Nanobody edits against a Chroococcidiopsis DUF3226 protein

A phenylalanine lies among glutamates and leucines on a helical stretch of the target, a DUF3226 domain-containing protein from Chroococcidiopsis, shown here as what may be a single domain. The binder is a nanobody. Every structure and outcome below comes from computer prediction, with no binding measured.

Target sequence: MPARPTQISKPKLLIGEGSEEILFFNALLSQLNITDVQVLEYGGKPGLGRFLKTLPQISGYREITSLGITRDADDSARSAFQSICSGLRNARLPVPNKLGEITTTTPQISILNISKNRTKS

Starting nanobody: QVQLVETGGGLVQAGGSLRLSCATSGFVSSKSLRGWYRQAPGKERELVASIFTERYILYADSVKGRFTISRDNAKNTISLEMNSLKPDDTAVYYCNIVDSLNGGKQNWGQGTQVTVSS

In silico complex, binder last:
Amino acid sequence: MPARPTQISKPKLLIGEGSEEILFFNALLSQLNITDVQVLEYGGKPGLGRFLKTLPQISGYREITSLGITRDADDSARSAFQSICSGLRNARLPVPNKLGEITTTTPQISILNISKNRTKS
Amino acid sequence: QVQLVETGGGLVQAGGSLRLSCATSGFVSSKSLRGWYRQAPGKERELVASIFTERYILYADSVKGRFTISRDNAKNTISLEMNSLKPDDTAVYYCNIVDSLNGGKQNWGQGTQVTVSS
Repeated sequence: MPARPTQISKPKLLIGEGSEEILFFNALLSQLNITDVQVLEYGGKPGLGRFLKTLPQISGYREITSLGITRDADDSARSAFQSICSGLRNARLPVPNKLGEITTTTPQISILNISKNRTKS
Repeated sequence: QVQLVETGGGLVQAGGSLRLSCATSGFVSSKSLRGWYRQAPGKERELVASIFTERYILYADSVKGRFTISRDNAKNTISLEMNSLKPDDTAVYYCNIVDSLNGGKQNWGQGTQVTVSS
């Protein structure tokens, strides 16, 4: 069977850590009737930096207007934010100043933490 | 076809509690997004809480810390425990399931009224 290379076909991009997040995000986008966002997986916390360095070379990247980067903020939202910022800097991509802030660049870049519910079991 | 039935709505004073329940008839994949939405008069329907498997739980900021979503896999039900209720929580609450295996097909309940008096 032919390999299916990653390509970007929608104007907005949301990237998530793992395959369950991708399923979750796609289901949520469908629920919200949002059809102009594409979800890609960057392959876990260790894969983020490498993914960001290769992202501008993926077919269709140059046409996007928005990039949302998500990460699980298990212990510290600040630590997760700084890690994403480091990945962006190393990839020579624009870096938001704080969580939730949208850069003034093209594409617009924002960082979103996913917090698990920390109820006591 | 999947059918959803909400129960547990009613009238309650501010500061009170309610527990909503959603019973599912028919087959639904374990990899489905299940949630509660609400719609107040004159407003658009908004997400209140959603749960995907047991690992991904989302809450609207306005209910975080006050509401708890949970699921019972054996009974194929989802619940919303609502505490510290405010008049702004007054709305029709809808149960929803998005089936990941059927192209994201959405299933909605008929809704249950929650009224919080001041």

Numbering runs sequentially along each chain, without an antibody scheme. Each variant is made from, and compared with, the best design so far, called the template. Edits are always in the nanobody, whose CDR1, CDR2 and CDR3 loops, along with some framework residues, face the target.

1. What does L33V, a shorter hydrophobic side chain in CDR1, do? Prediction: The modelled interface deteriorates. The original leucine rests against target F24, A27 and L28, whereas the valine variant cannot be placed reliably. This template may depend on leucine's extra reach, and it keeps L33.

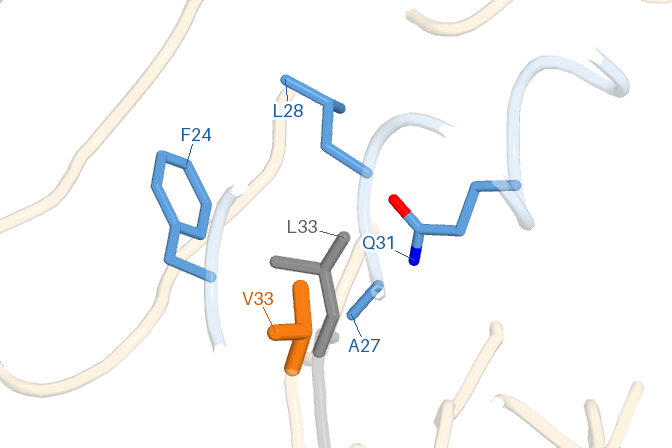
L33V beside target F24, A27, L28 and Q31, with the old side chain gray, the new one orange and target residues blue. In every panel, a dashed line is a polar contact in that particular model; the text follows the consensus of the predictions, so the two can differ.

2. How does an acid fare at the same position, with L33D? Prediction: The modelled interface deteriorates, and no dependable binding arrangement emerges. Aspartate would probably bury its charge against the nonpolar target residues that leucine covers, with nothing to replace the surrounding water. The edit is dropped.

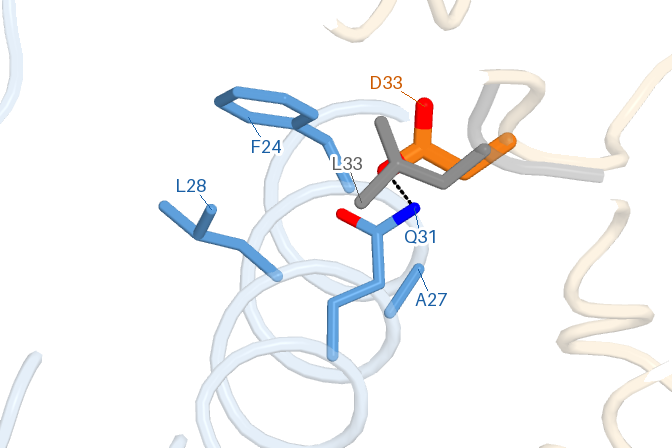
L33D with target F24, A27, L28 and Q31.

3. What follows from Q106H in CDR3? Prediction: The modelled interface holds about level. Glutamine hydrogen-bonds to the backbone of target S30, while histidine lies against target Q31 instead. One modest contact seems to replace another, and the template is unchanged.

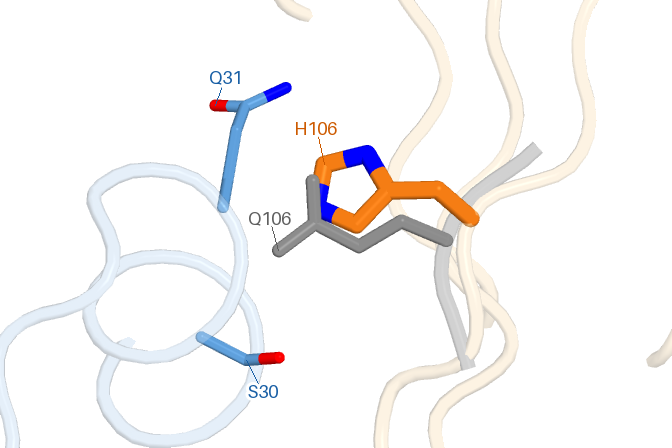
Q106H with target S30 and Q31.

4. Does Y56L, which removes an aromatic ring from CDR2, matter? Prediction: There is little change in the modelled interface. Tyrosine touches target E20, E21 and F24; leucine retains E20 and F24 and trades E21 for I114. The ring appears dispensable when another side chain can cover F24. The template keeps Y56.

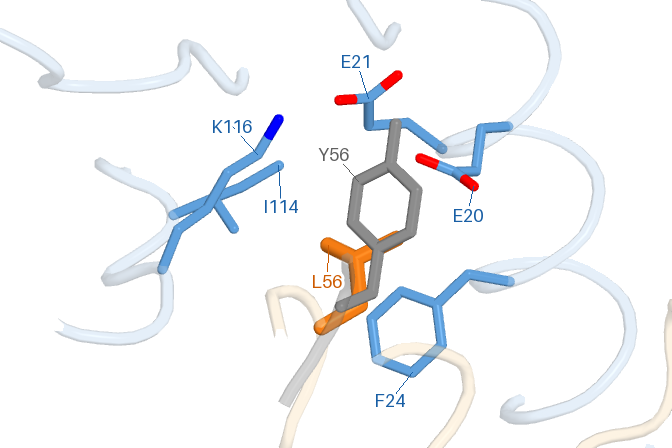
Y56L with target E20, E21, F24, I114 and K116.

5. What about a small amide there, with Y56N? Prediction: The modelled interface deteriorates. The variant has no trustworthy placement, so its contacts are unknown. Asparagine is short and polar, and plausibly offers too little nonpolar surface to target F24. It is not kept.

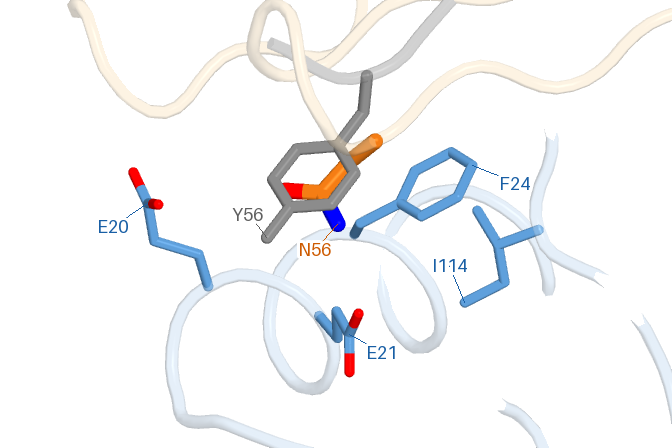
Y56N with target E20, E21, F24 and I114.

6. How do L33F in CDR1 and F52I, R55L and Y56S in CDR2 act together? Prediction: They make the modelled interface deteriorate, leaving the nanobody's position uncertain. In the template, L33, F52 and Y56 all meet target F24, with F52 also touching target L23. R55L removes a positive charge near target K116, but any relief may be outweighed by rebuilding so much around F24. No single edit can be blamed, and all are discarded.

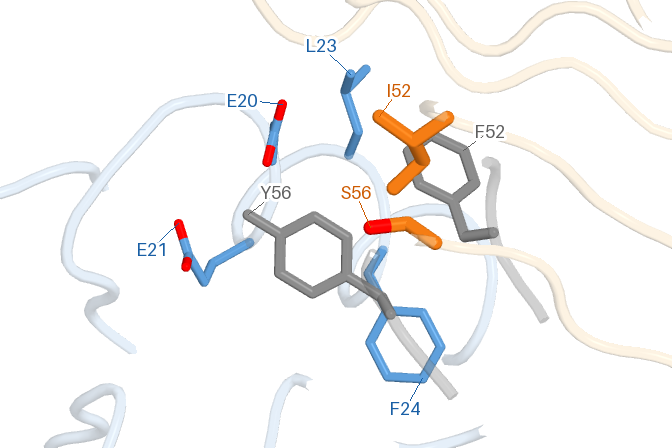
Y56S and F52I with target E20, E21, L23 and F24.

7. What happens when G104Y replaces a CDR3 glycine with a large ring? Prediction: The modelled interface improves. The backbone hydrogen bond to target S30 survives, and tyrosine adds contact with target N26 and A27, likely covering helix surface that glycine leaves bare. Elsewhere, nanobody K64 reaches target T119, nanobody R55 is no longer close to the like-charged target K116, and nanobody Y56 loses target E20. This variant becomes the template.

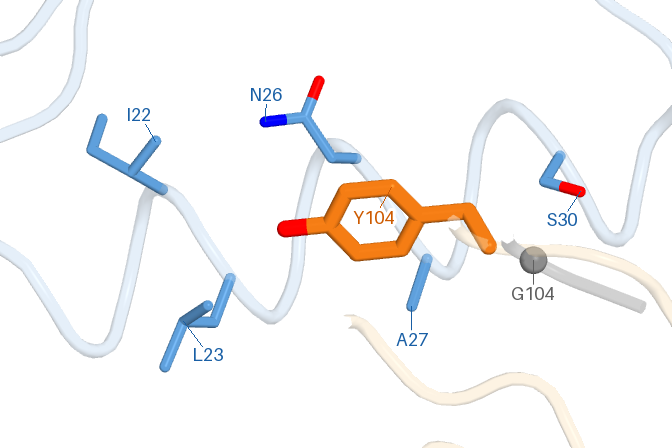
G104Y with target I22, L23, N26, A27 and S30.

8. What is the effect of L58H in CDR2? Prediction: The modelled interface is much as before. Leucine touches target L28, whereas histidine meets target T119 and K120. Nanobody S50 and N96 lose their hydrogen bonds to target Q31, and nanobody K64 leaves T119. Gains and losses may roughly cancel, and L58 stays.

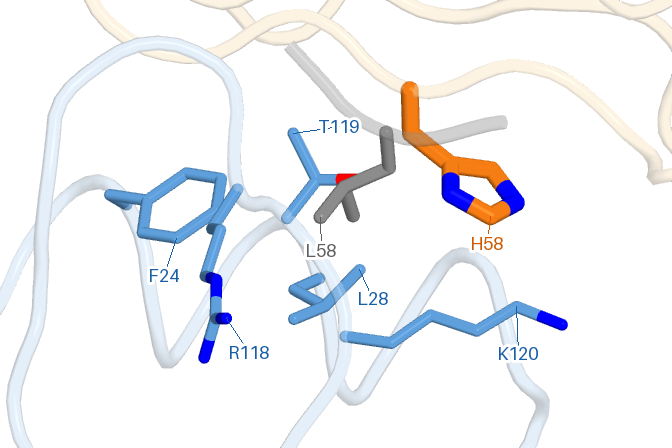
L58H with target F24, L28, R118, T119 and K120.

9. How does G35F in CDR1 combine with Y56R in CDR2? Prediction: With this pair, the modelled interface deteriorates, and no convincing complex forms. In the template, G35 only grazes target Q31, while Y56 hydrogen-bonds to target E21 and touches F24 and I114. Arginine could suit the nearby acids, and a ring replacing glycine could crowd Q31, but the effects cannot be separated. Neither edit is carried forward.

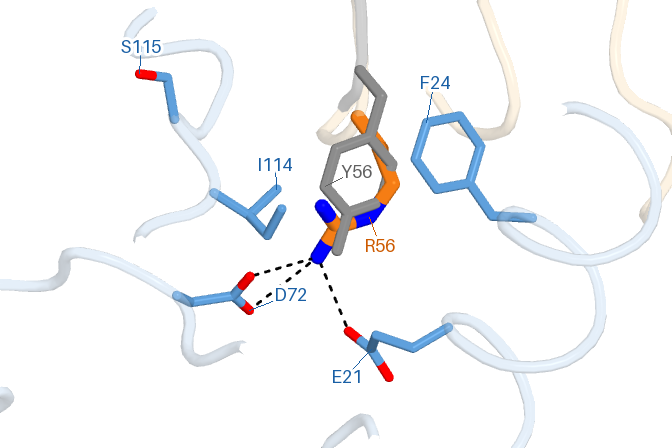
Y56R with target E21, F24, D72, I114 and S115.

10. What does L33F do on its own? Prediction: The modelled interface deteriorates. Leucine now fits against target F24, A27, L28 and Q31, and the phenylalanine variant finds no reliable fit. Hydrophobicity alone seems insufficient here, perhaps because a rigid ring is too bulky for the space. L33 remains.

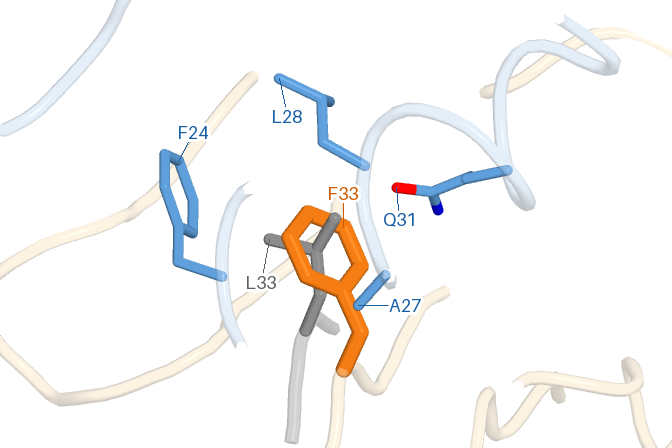
L33F with target F24, A27, L28 and Q31.

11. What comes of pairing S100T with Q106H in CDR3? Prediction: The modelled interface improves. Serine scarcely reaches target L23, but threonine, with its extra methyl group, settles against it. H106 hydrogen-bonds to target S30, giving up glutamine's packing on S30 and Q31 and its bond to target N33. Nanobody K31 gains a salt bridge to target E20, while nanobody L47 and Y104 gain target Q31 and L23, respectively; nanobody N96 and V98 lose Q31. Q106H was neutral earlier, which points toward S100T, but the template differed and threonine is never tested alone. Both edits join the template.

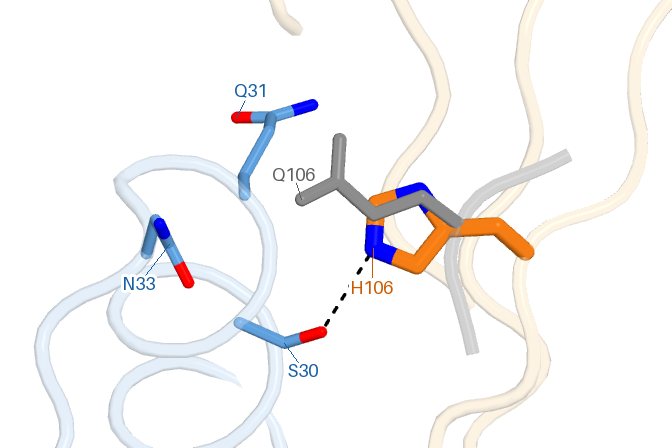
Q106H with target S30, Q31 and N33.

12. What results from F52G and L58M in CDR2 with T100L and Y104R in CDR3? Prediction: The modelled interface deteriorates sharply, with no credible placement left. In the template, F52 covers target E20, L23 and F24, and L58 meets target L28 and R118. T100 and Y104 share target L23, with Y104 also touching A27 and hydrogen-bonding to N26. Losing both aromatic rings plausibly strips much of the helix's cover, though no edit is isolated. The set is rejected.

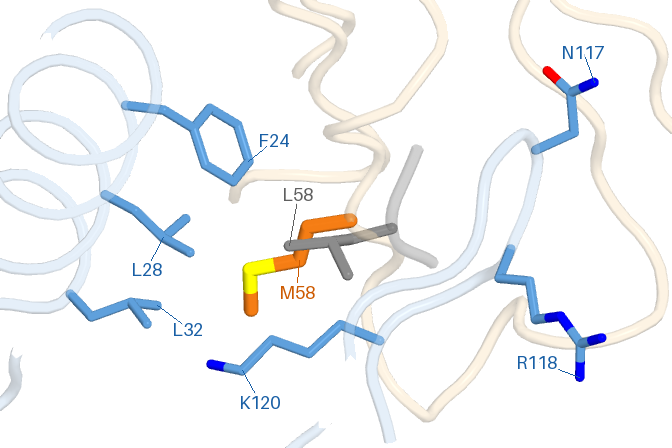
L58M with target F24, L28, L32, N117, R118 and K120.

13. How does the larger side chain of L58F fare in CDR2? Prediction: The modelled interface improves. Phenylalanine retains target L28 and exchanges R118 for L32, so its ring probably benefits from lying across neighbouring leucines. Nanobody L47 also reaches target L32, and nanobody Y56 packs against target E20 and E21, although nanobody Y104 loses target L23. The template now carries F58.

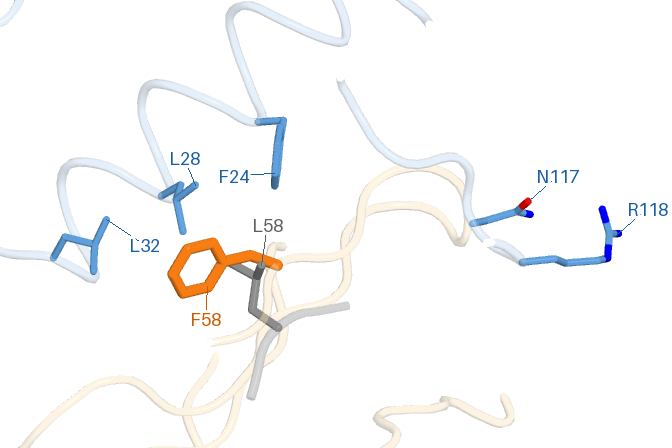
L58F with target F24, L28, L32, N117 and R118.

14. What if Y104G restores the original CDR3 glycine? Prediction: The modelled interface deteriorates. Tyrosine's contacts with target N26 and A27 vanish, leaving glycine just brushing target S30, and nanobody T100 loses target L23. Together with variant 7, this suggests that the ring contributes directly and may also steady its loop. Y104 is retained.

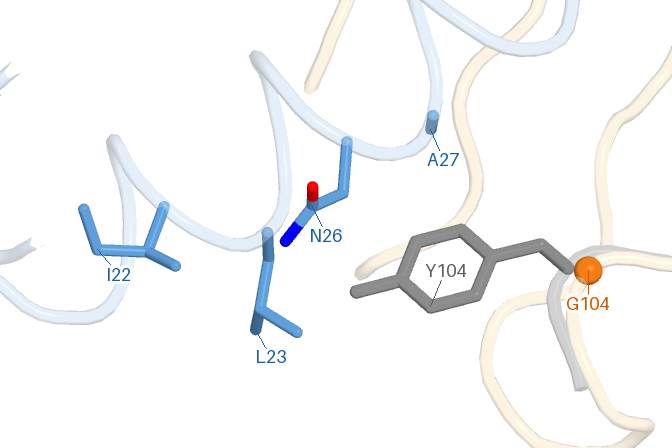
Y104G with target I22, L23, N26 and A27.

15. What do L33V in CDR1 and T53S, Y56R and F58H in CDR2 do together? Prediction: The modelled interface improves. Arginine keeps tyrosine's contact with target F24, drops I114, and forms salt bridges with target E20, E21 and D72. V33 still meets target F24 and A27 but loses L28 and Q31, while H58 holds target L28 without L32. S53 has no lasting contact, where threonine grazed target E20. Charge pairing is a plausible source of the gain, yet no edit is isolated. L33V fared worse alone, as did Y56R with G35F, so context appears to matter. All four edits enter the template.

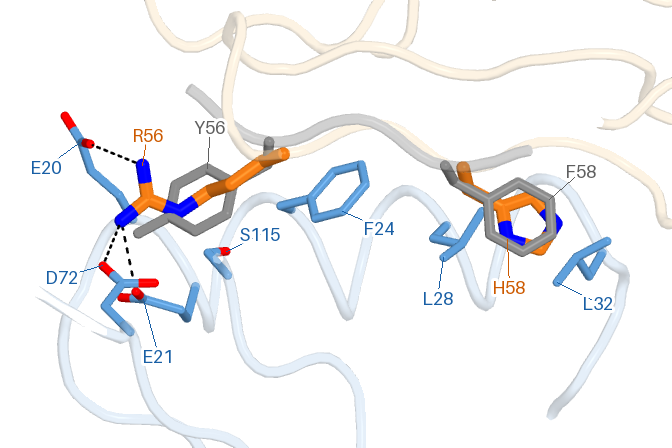
Y56R and F58H with target E20, E21, F24, L28, L32, D72 and S115.

16. What is the effect of K31R and G35A in CDR1 with S50Y and F52E in CDR2? Prediction: The modelled interface deteriorates severely, and the variant cannot be positioned with confidence. In the template, K31 pairs with target E20 and touches L23, G35 skims target Q31, and S50 hydrogen-bonds to it. F52 lies against target E20 and F24, so glutamate there could both repel an acid and remove nonpolar cover; larger residues at 35 and 50 might also crowd Q31. These possibilities remain untested individually, and the template stands.

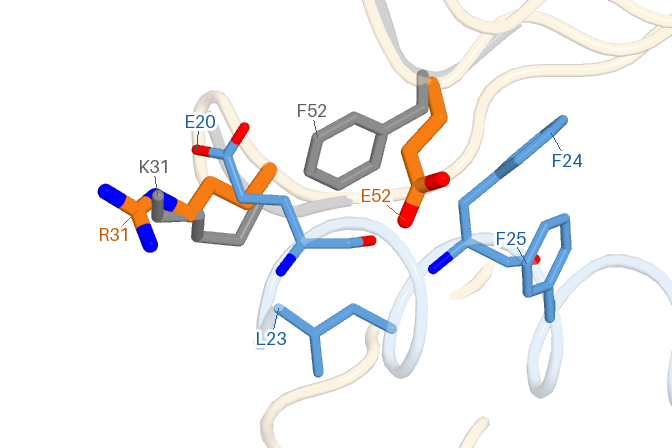
F52E and K31R, overlaid on the template's pose, with target E20, L23, F24 and F25.

The best design overall is variant 15, which differs from the start by L33V, T53S, Y56R, L58H, S100T, G104Y and Q106H. Its modelled interface is far improved over the starting one, although the prediction is only moderately confident.

Final nanobody: QVQLVETGGGLVQAGGSLRLSCATSGFVSSKSVRGWYRQAPGKERELVASIFSERRIHYADSVKGRFTISRDNAKNTISLEMNSLKPDDTAVYYCNIVDTLNGYKHNWGQGTQVTVSS

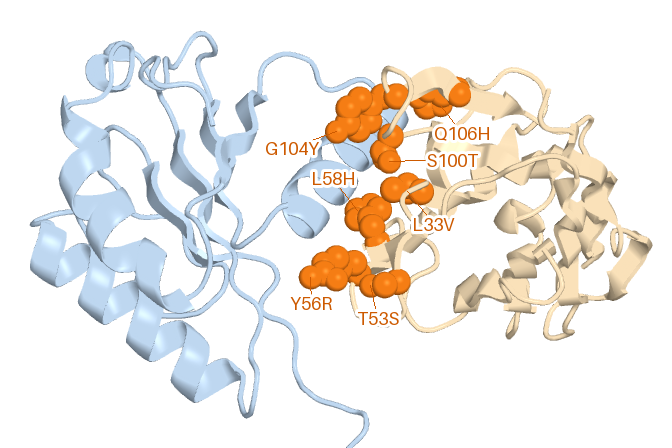
The whole final complex, with the target pale blue, the nanobody pale orange and side chains that differ from the start as orange spheres.

The predictions favor a binder that covers the helical face running from target L23 and F24 through A27 and L28 to L32. Nanobody position 33 suits an aliphatic side chain, with valine succeeding only alongside other edits, and F52 is retained throughout. Position 56 appears to need enough length to reach target F24. Phenylalanine helps at 58, although histidine serves in the final combination. In CDR3, tyrosine at 104 has the clearest support, covering target N26 and A27, while T100 meets target L23.

Around that core, the favored design places positive charge by the target's acids: nanobody K31 at E20, and nanobody R56 at E20, E21 and D72. Nanobody Y37, S50 and N96 supply hydrogen bonds to target Q31, and H106 supplies one to target S30. The predictions argue against aspartate or phenylalanine at nanobody position 33, asparagine at 56 and glycine at 104. Replacing F52 or enlarging G35 also looks risky, though that evidence comes only from combined edits.